Changing a minibinder against Shewanella peptide deformylase

The target was peptide deformylase from Shewanella: MTQVQVAAIVTTGAEVLYRQALPVTEFNAALGELARTLMLTMEQASGVGIAAPQIGVSQRLFIVASRPNERYPDAPEMAPLLMVNPELLGHSEETEDGEEGCLSVPGTRLSIARYRWVDARWQDAQGKHHQQRLDGFIARIFQHELDHLDGITLLERIQLQERSPA

The starting binder had 78 residues: QHHHLSAEELRRLQRPLIRIYLEIFRILRALREQTEDEEVKAILRRMERILTEILNAMMRAVNRALERRGQYKHAANF

The predicted pose of the binder on its target:
Amino acid sequence: MTQVQVAAIVTTGAEVLYRQALPVTEFNAALGELARTLMLTMEQASGVGIAAPQIGVSQRLFIVASRPNERYPDAPEMAPLLMVNPELLGHSEETEDGEEGCLSVPGTRLSIARYRWVDARWQDAQGKHHQQRLDGFIARIFQHELDHLDGITLLERIQLQERSPA
Amino acid sequence: QHHHLSAEELRRLQRPLIRIYLEIFRILRALREQTEDEEVKAILRRMERILTEILNAMMRAVNRALERRGQYKHAANF
Repeated sequence: MTQVQVAAIVTTGAEVLYRQALPVTEFNAALGELARTLMLTMEQASGVGIAAPQIGVSQRLFIVASRPNERYPDAPEMAPLLMVNPELLGHSEETEDGEEGCLSVPGTRLSIARYRWVDARWQDAQGKHHQQRLDGFIARIFQHELDHLDGITLLERIQLQERSPA
Repeated sequence: QHHHLSAEELRRLQRPLIRIYLEIFRILRALREQTEDEEVKAILRRMERILTEILNAMMRAVNRALERRGQYKHAANF
């Protein structure tokens, strides 16, 4: 009898954080176990999201789990939502700055610009497709976790946003 | 005593420190990938680890300074 356990969170420097994560092609029991591992790991760490690369798994899935918190007291509360093979289909013209921390970049708090809303598409644990416009804090989480699937941590993101030539 | 950096000064240092960290880390990783000497690879991995520990310590120092001033809010962990 196997129990799903909290996984170790990999941190800055770990190779998996800088890879393009691979699409999920099989929607099976192993995917369910991975999703539960992500959930438990996020909950123990008091996160509002977590991506599979953060536990050493280079696959395209993450959890979005907005809730009110000290930095964002007006953040909406939601049941944790698994997103498999997520895609950003469109976005607002405007961005909004907001403070972000990351489980994989300990001790870091950075002001990051994110789109105010995104049109997102994803699959659930059974492979069914969903599409929805996300806004505000939920959109911010989505974009942060999507960066992890593309090998971008907060450190890379802030540099990309500052790379304007003189 | 007399030479404490303010929380604002520490926050201003974050950006250039991150930039320097990322550039050095990229160089170390590229060198590690170019060599086949396992002893050199081990040295380069150790350097990568030490560099990362320095960045993390500096980020913690900013957080502790903010806590002492009652200005720290925990960032949401994404």

The site had two parts. The binder's helices lay across a surface that included target Thr12, Leu110, Leu155 and Ile158. Its C-terminal tail ran between target Val48 and Gly101, ending in a pocket lined by target Phe137, Arg140, Ile141 and His144. Every complex here was modelled and every binding outcome predicted, with nothing measured. Each trial started from the running best and was compared with it.

Trial 1. We began in the tail with p.Ala76Pro, where alanine shared a backbone hydrogen bond with target Gly101. Predicted affinity rose, and the change was kept. Proline preserved that bond and added contact with target Val48, Asn69 and Tyr72. Its ring probably filled space and stiffened the tail, outweighing the backbone hydrogen bonds lost at binder Lys73 and His74.

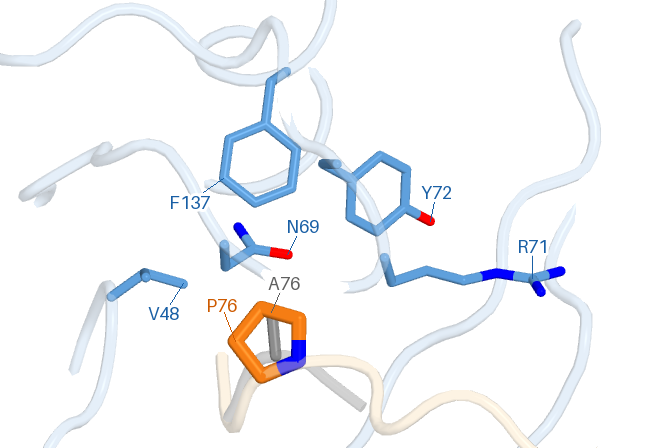
The change p.Ala76Pro, with the old side chain gray, the new one orange, and target Val48, Asn69, Arg71, Tyr72 and Phe137 blue. These views use one predicted model apiece and draw its polar contacts as dashes; only those that persist from model to model count as bonds in the text.

Trial 2. Next came p.Arg15Tyr, p.Arg29Asp and p.Phe78Tyr. Binder Arg15 lay against target Ile158 and Glu162, Arg29 grazed target Glu15 and Tyr18, and Phe78 filled the pocket. The combination scored below the running best and was dropped. Both tyrosines kept similar neighbours, but Asp29 had no lasting contact, and binder Arg32 lost its salt bridge to target Glu15. A buried hydroxyl or an acid near that glutamate could have been responsible.

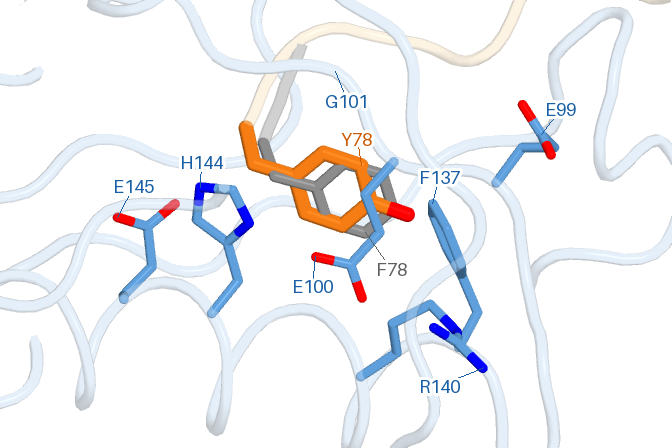
The change p.Phe78Tyr among target Glu100, Gly101, Phe137, Arg140 and His144.

Trial 3. This trial paired p.Glu33Asp with p.Asn77Ser. Binder Glu33 sat near the like-charged target Glu15, while Asn77 hydrogen-bonded to the backbones of target Val48 and Cys102 and touched target Leu103. The pair was predicted to be harmless but brought no gain, and was not kept. Asp33 left the charge mismatch in place. Ser77 lost the Cys102 bond, perhaps offset by new hydrogen bonds earlier in the tail.

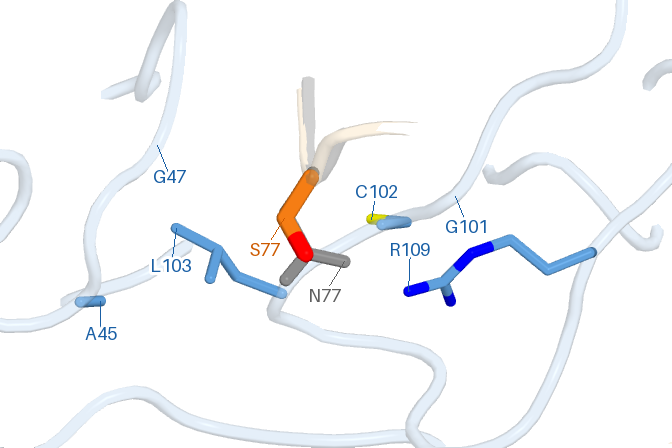
The change p.Asn77Ser beside target Gly101, Cys102, Leu103 and Arg109.

Trial 4. In the first helix, p.Phe25Trp enlarged a ring resting on target Gly13. Predicted affinity held about level, so phenylalanine stayed. Tryptophan reached target Tyr18 instead, apparently trading one contact for another of similar worth.

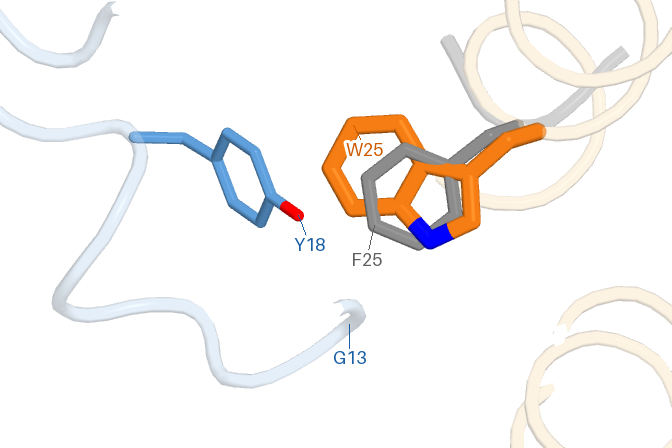
The change p.Phe25Trp near target Gly13 and Tyr18.

Trial 5. Here p.Tyr21Leu, p.Glu23Asp and p.Phe78Leu came together. Binder Tyr21 touched target Thr12 and Leu155, Glu23 brushed target Gln159, and Phe78 occupied the pocket. Predicted affinity fell sharply, and the set was discarded. The binder could not be placed reliably, leaving no new contacts to interpret. Removing aromatic rings from both parts of the interface may have cost too much packing.

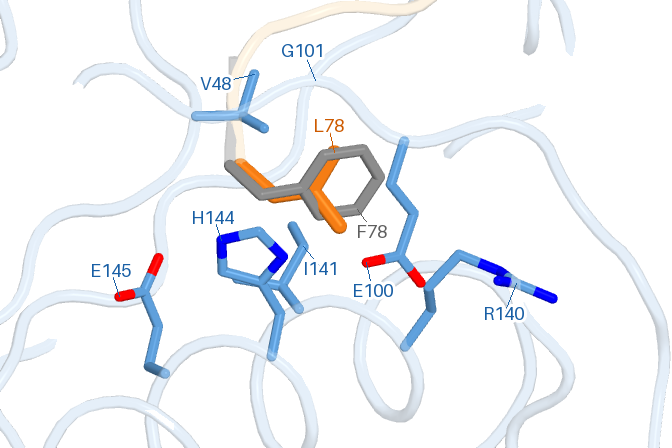
The change p.Phe78Leu with target Val48, Glu100, Arg140, Ile141 and His144.

Trial 6. The changes were p.Leu22Met and p.Arg29Tyr. Binder Leu22 nestled against target Leu155, Glu156 and Gln159, while Arg29 skimmed target Glu15 and Tyr18. The pair was predicted to be harmful and was dropped. Met22 kept the same neighbours, Tyr29 hardly reached the target, and binder Tyr21 lost target Thr12. Flexible methionine may have seated the helix less well than branched leucine, though its effect was not isolated.

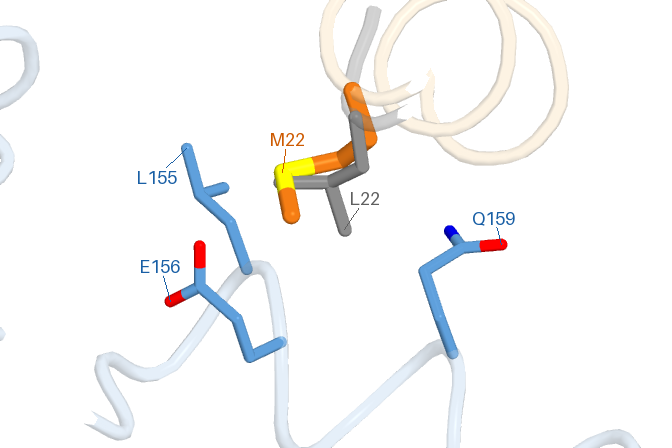
The change p.Leu22Met against target Leu155, Glu156 and Gln159.

Trial 7. A turn back along that helix, p.Ile18Thr replaced a residue touching target Leu110, Leu155 and Ile158. It scored below the running best, so isoleucine stayed. Of those partners, threonine retained only Leu155. A smaller, polar side chain probably covered this hydrophobic patch poorly.

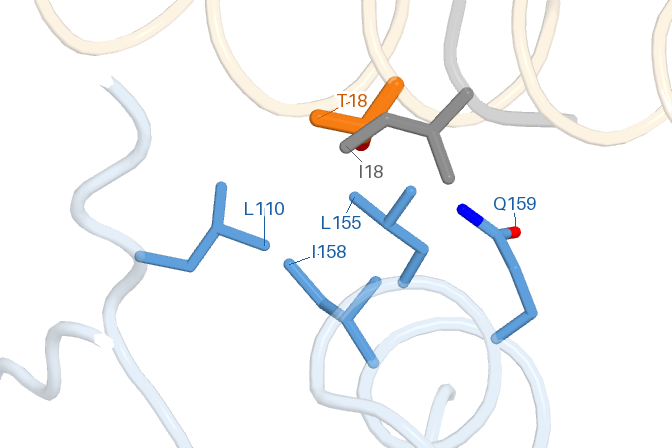
The change p.Ile18Thr among target Leu110, Leu155, Ile158 and Gln159.

Trial 8. Then came p.Phe25Met, p.Asn77Asp and p.Phe78Met. Binder Phe25 touched target Gly13, Asn77 lay along target Cys102 and Leu103, and Phe78 sat in the pocket. Predicted affinity rose, and all three were carried forward. Met25 made no stable contact. Asp77 kept asparagine's hydrogen bonds and added a salt bridge to target Arg109. Met78 retained most pocket contacts, and its backbone gained hydrogen bonds to target Gln54 and Leu103. The enzyme normally removes formyl groups from N-terminal methionine, making that side chain a plausible fit. Charge pairing and pocket fit may both have contributed, but the trial could not separate them.

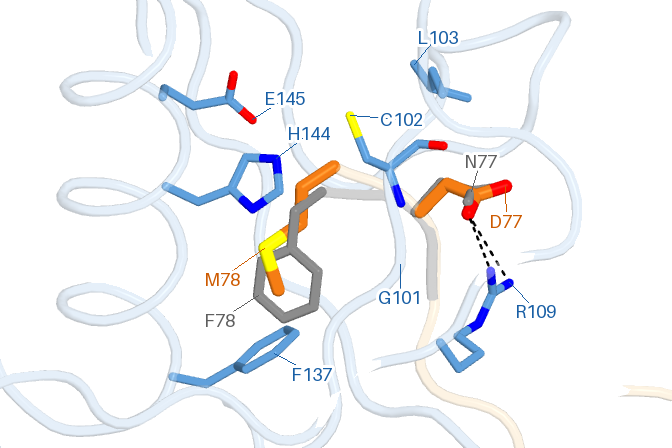
The changes p.Phe78Met and p.Asn77Asp with target Gly101, Cys102, Leu103, Arg109, Phe137 and His144.

Trial 9. Near the binder's N-terminus, p.Ala7Val altered a residue with no regular target partner. It scored about level with the running best and was not kept. Valine found no partner either, so its extra bulk presumably went unused.

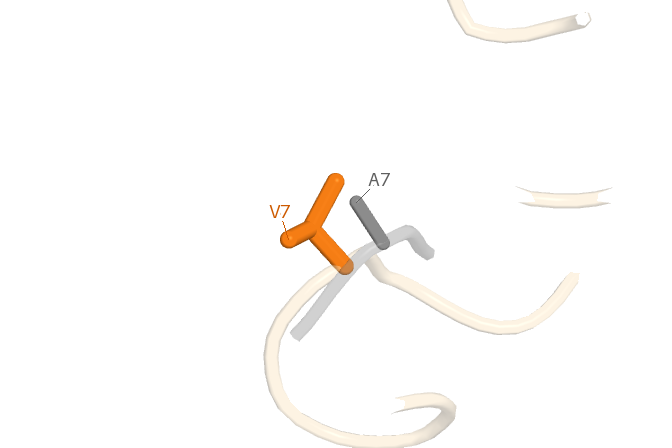
The change p.Ala7Val, with no target residue close enough to draw.

Trial 10. Back in the tail, p.Tyr72Phe accompanied p.Pro76Ser. Binder Tyr72 leaned on target Arg109, and Pro76 now touched target Val48, Asn69 and Phe137. Predicted affinity fell, and both were dropped. Phe72 still met the arginine, but Ser76 lost target Phe137, and binder Asp77 lost its hydrogen bond to target Cys102. A looser tail without proline would agree with the first trial, although the missing tyrosine hydroxyl could also have mattered.

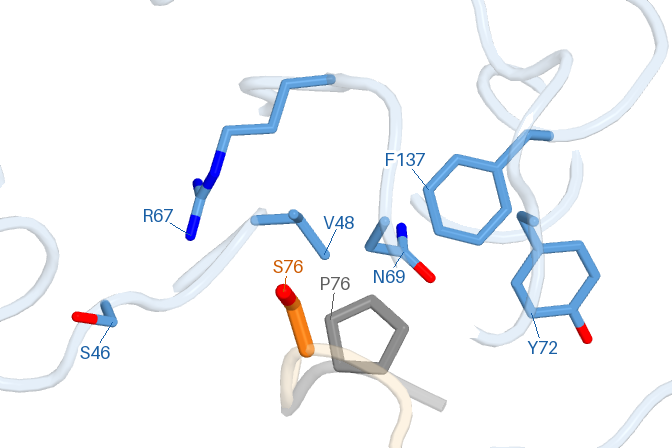
The change p.Pro76Ser near target Val48, Asn69, Tyr72 and Phe137.

Trial 11. This trial combined p.Asn56Leu and p.Ala75Val. Binder Asn56, in the second helix, only grazed target Thr12. Binder Ala75 touched target Arg71 and Glu99, its backbone bonding to target Arg109. The pair was predicted to be helpful and entered the running best. Leu56 settled against target Thr12, Val105 and Pro106, while Val75 added packing with target Tyr72 and Arg109. Either or both may have helped by burying more nonpolar surface.

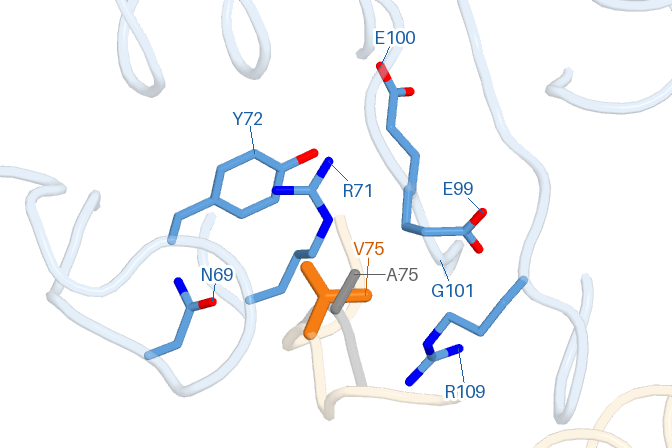
The change p.Ala75Val among target Arg71, Tyr72, Glu99 and Arg109.

Trial 12. Next were p.Glu33Ile and p.Val75Ile. Binder Glu33 had no lasting contact by now, and Val75 lay among target Arg71, Tyr72, Glu99 and Arg109. Predicted affinity hardly moved, and the running best stood. Ile33 remained off the interface, while Ile75 also reached target Glu100. Valine apparently supplied most of the useful packing already.

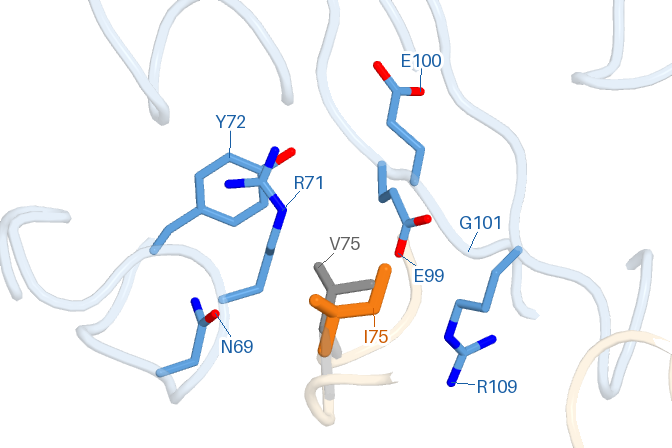
The change p.Val75Ile among target Arg71, Tyr72, Glu99, Glu100 and Arg109.

Trial 13. The changes were p.Leu22Arg, p.Asn63Tyr and p.Tyr72Leu. Binder Leu22 met target Leu155, Glu156 and Gln159, Asn63 brushed target Gly107 and Arg109, and binder Tyr72 touched and hydrogen-bonded to that arginine. The design scored far below the running best and was discarded. Arg22 kept only target Gln159, Tyr63 leaned on target Arg109, and Leu72 merely skimmed target Glu99. Charge beside the hydrophobic patch and the loss of the tail's tyrosine were both plausible causes.

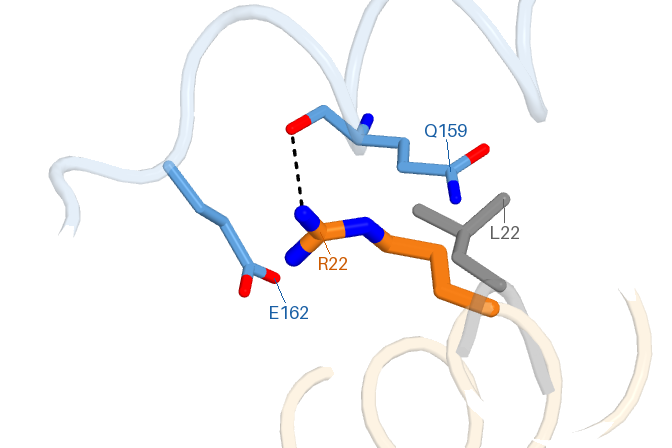
The change p.Leu22Arg near target Gln159 and Glu162, with the old binder laid onto the new pose.

Trial 14. Here p.Leu22Trp came with p.Arg60Glu. Binder Leu22 had those same partners, and Arg60 rested on target Gly107. The pair was predicted to be very harmful, and neither was kept. Trp22 retained leucine's neighbours and even hydrogen-bonded to the backbone of target Leu155, but binder Tyr21 lost that residue and binder Ile18 lost target Gln159. Glu60 scarcely reached the glycine. The bulky ring may have displaced the helix, though the charge reversal could have shared the cost.

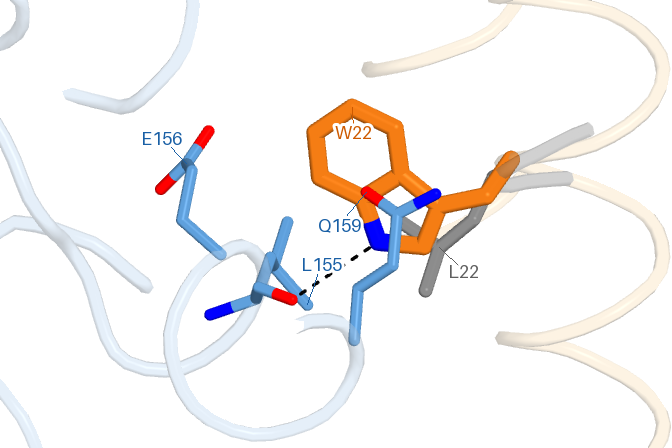
The change p.Leu22Trp against target Leu155, Glu156 and Gln159, with the old binder laid onto the new pose.

Trial 15. This trial joined p.Asn63Thr to p.His74Gly. Binder Asn63 lightly touched target Gly107 and Arg109, while His74 lay against target Glu70 and made backbone hydrogen bonds to it and target Arg71. The pair scored above the running best and was kept. Thr63 pressed against target Arg109 and hydrogen-bonded to its backbone, whereas Gly74 made only glancing contacts. Threonine's new bond may have outweighed the losses, or glycine may have relieved strain in the tail.

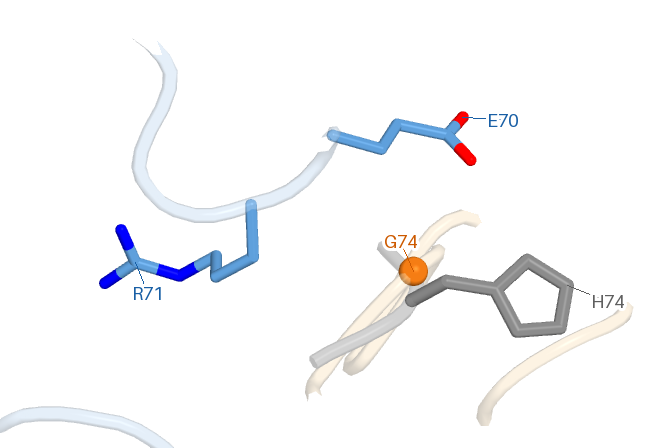
The change p.His74Gly beside target Glu70 and Arg71.

Trial 16. In the first helix, p.Arg11Lys replaced an arginine that formed a salt bridge with target Glu99. Predicted affinity was essentially unchanged, and arginine stayed. Lysine had no consistent contact, while binder Arg19 gained a hydrogen bond to target Gln159. The bridge was probably either worth little or compensated for.

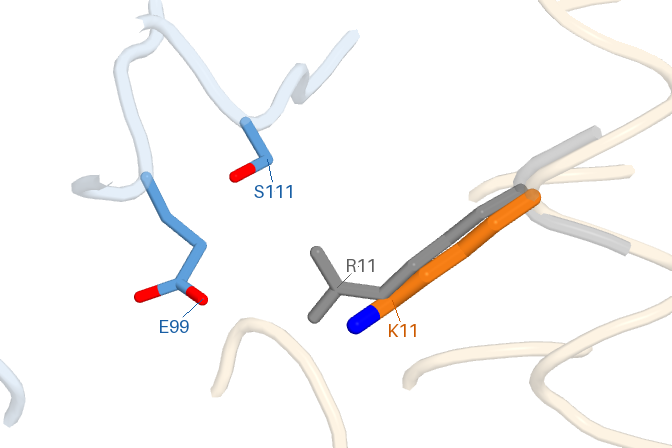
The change p.Arg11Lys near target Glu99 and Ser111.

The overall best came from trial 15, with predicted affinity far above the start and a confidently modelled interface. It carried p.Phe25Met, p.Asn56Leu, p.Asn63Thr, p.His74Gly, p.Ala75Val, p.Ala76Pro, p.Asn77Asp and p.Phe78Met.

Its sequence was: QHHHLSAEELRRLQRPLIRIYLEIMRILRALREQTEDEEVKAILRRMERILTEILLAMMRAVTRALERRGQYKGVPDM

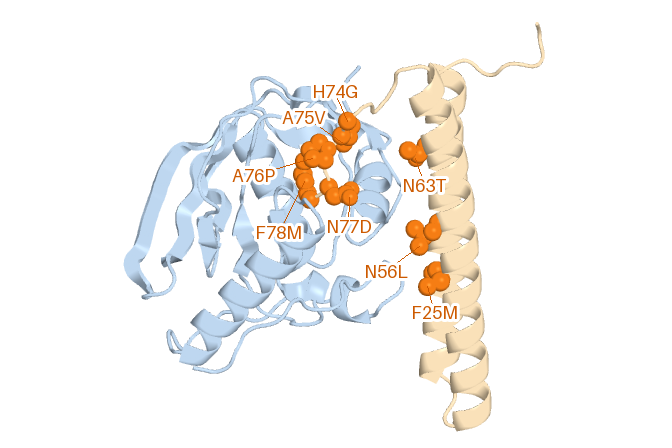
The whole final complex, with the target pale blue, the binder pale orange, and side chains that differ from the start as orange spheres.

So what did this target want? In the binder's tail, the predictions favored a branched hydrophobic residue at 75, proline at 76, aspartate at 77 facing target Arg109, and methionine at 78 in the pocket, with backbone hydrogen bonds to target Val48, Gly101 and Leu103. Binder Tyr72 and Gly74 accompanied that arrangement. Only proline's predicted benefit was shown alone, as the other gains came in groups.

On the binder's helices, the predictions favored medium-sized hydrophobic residues: Ile18 and Leu22, alongside Tyr21, around target Leu155, and Leu56 against target Val105 and Pro106. A small hydrogen-bonding threonine suited position 63, while the changes tried at 7, 11, 25 and 33 showed no clear preference.

The predictions argued against a small polar residue at binder position 18. Less directly, because other changes came along, they also argued against arginine, tryptophan or methionine at 22, serine at 76, tyrosine or leucine at 78, an acid at 60, and replacing the tyrosines at 21 and 72.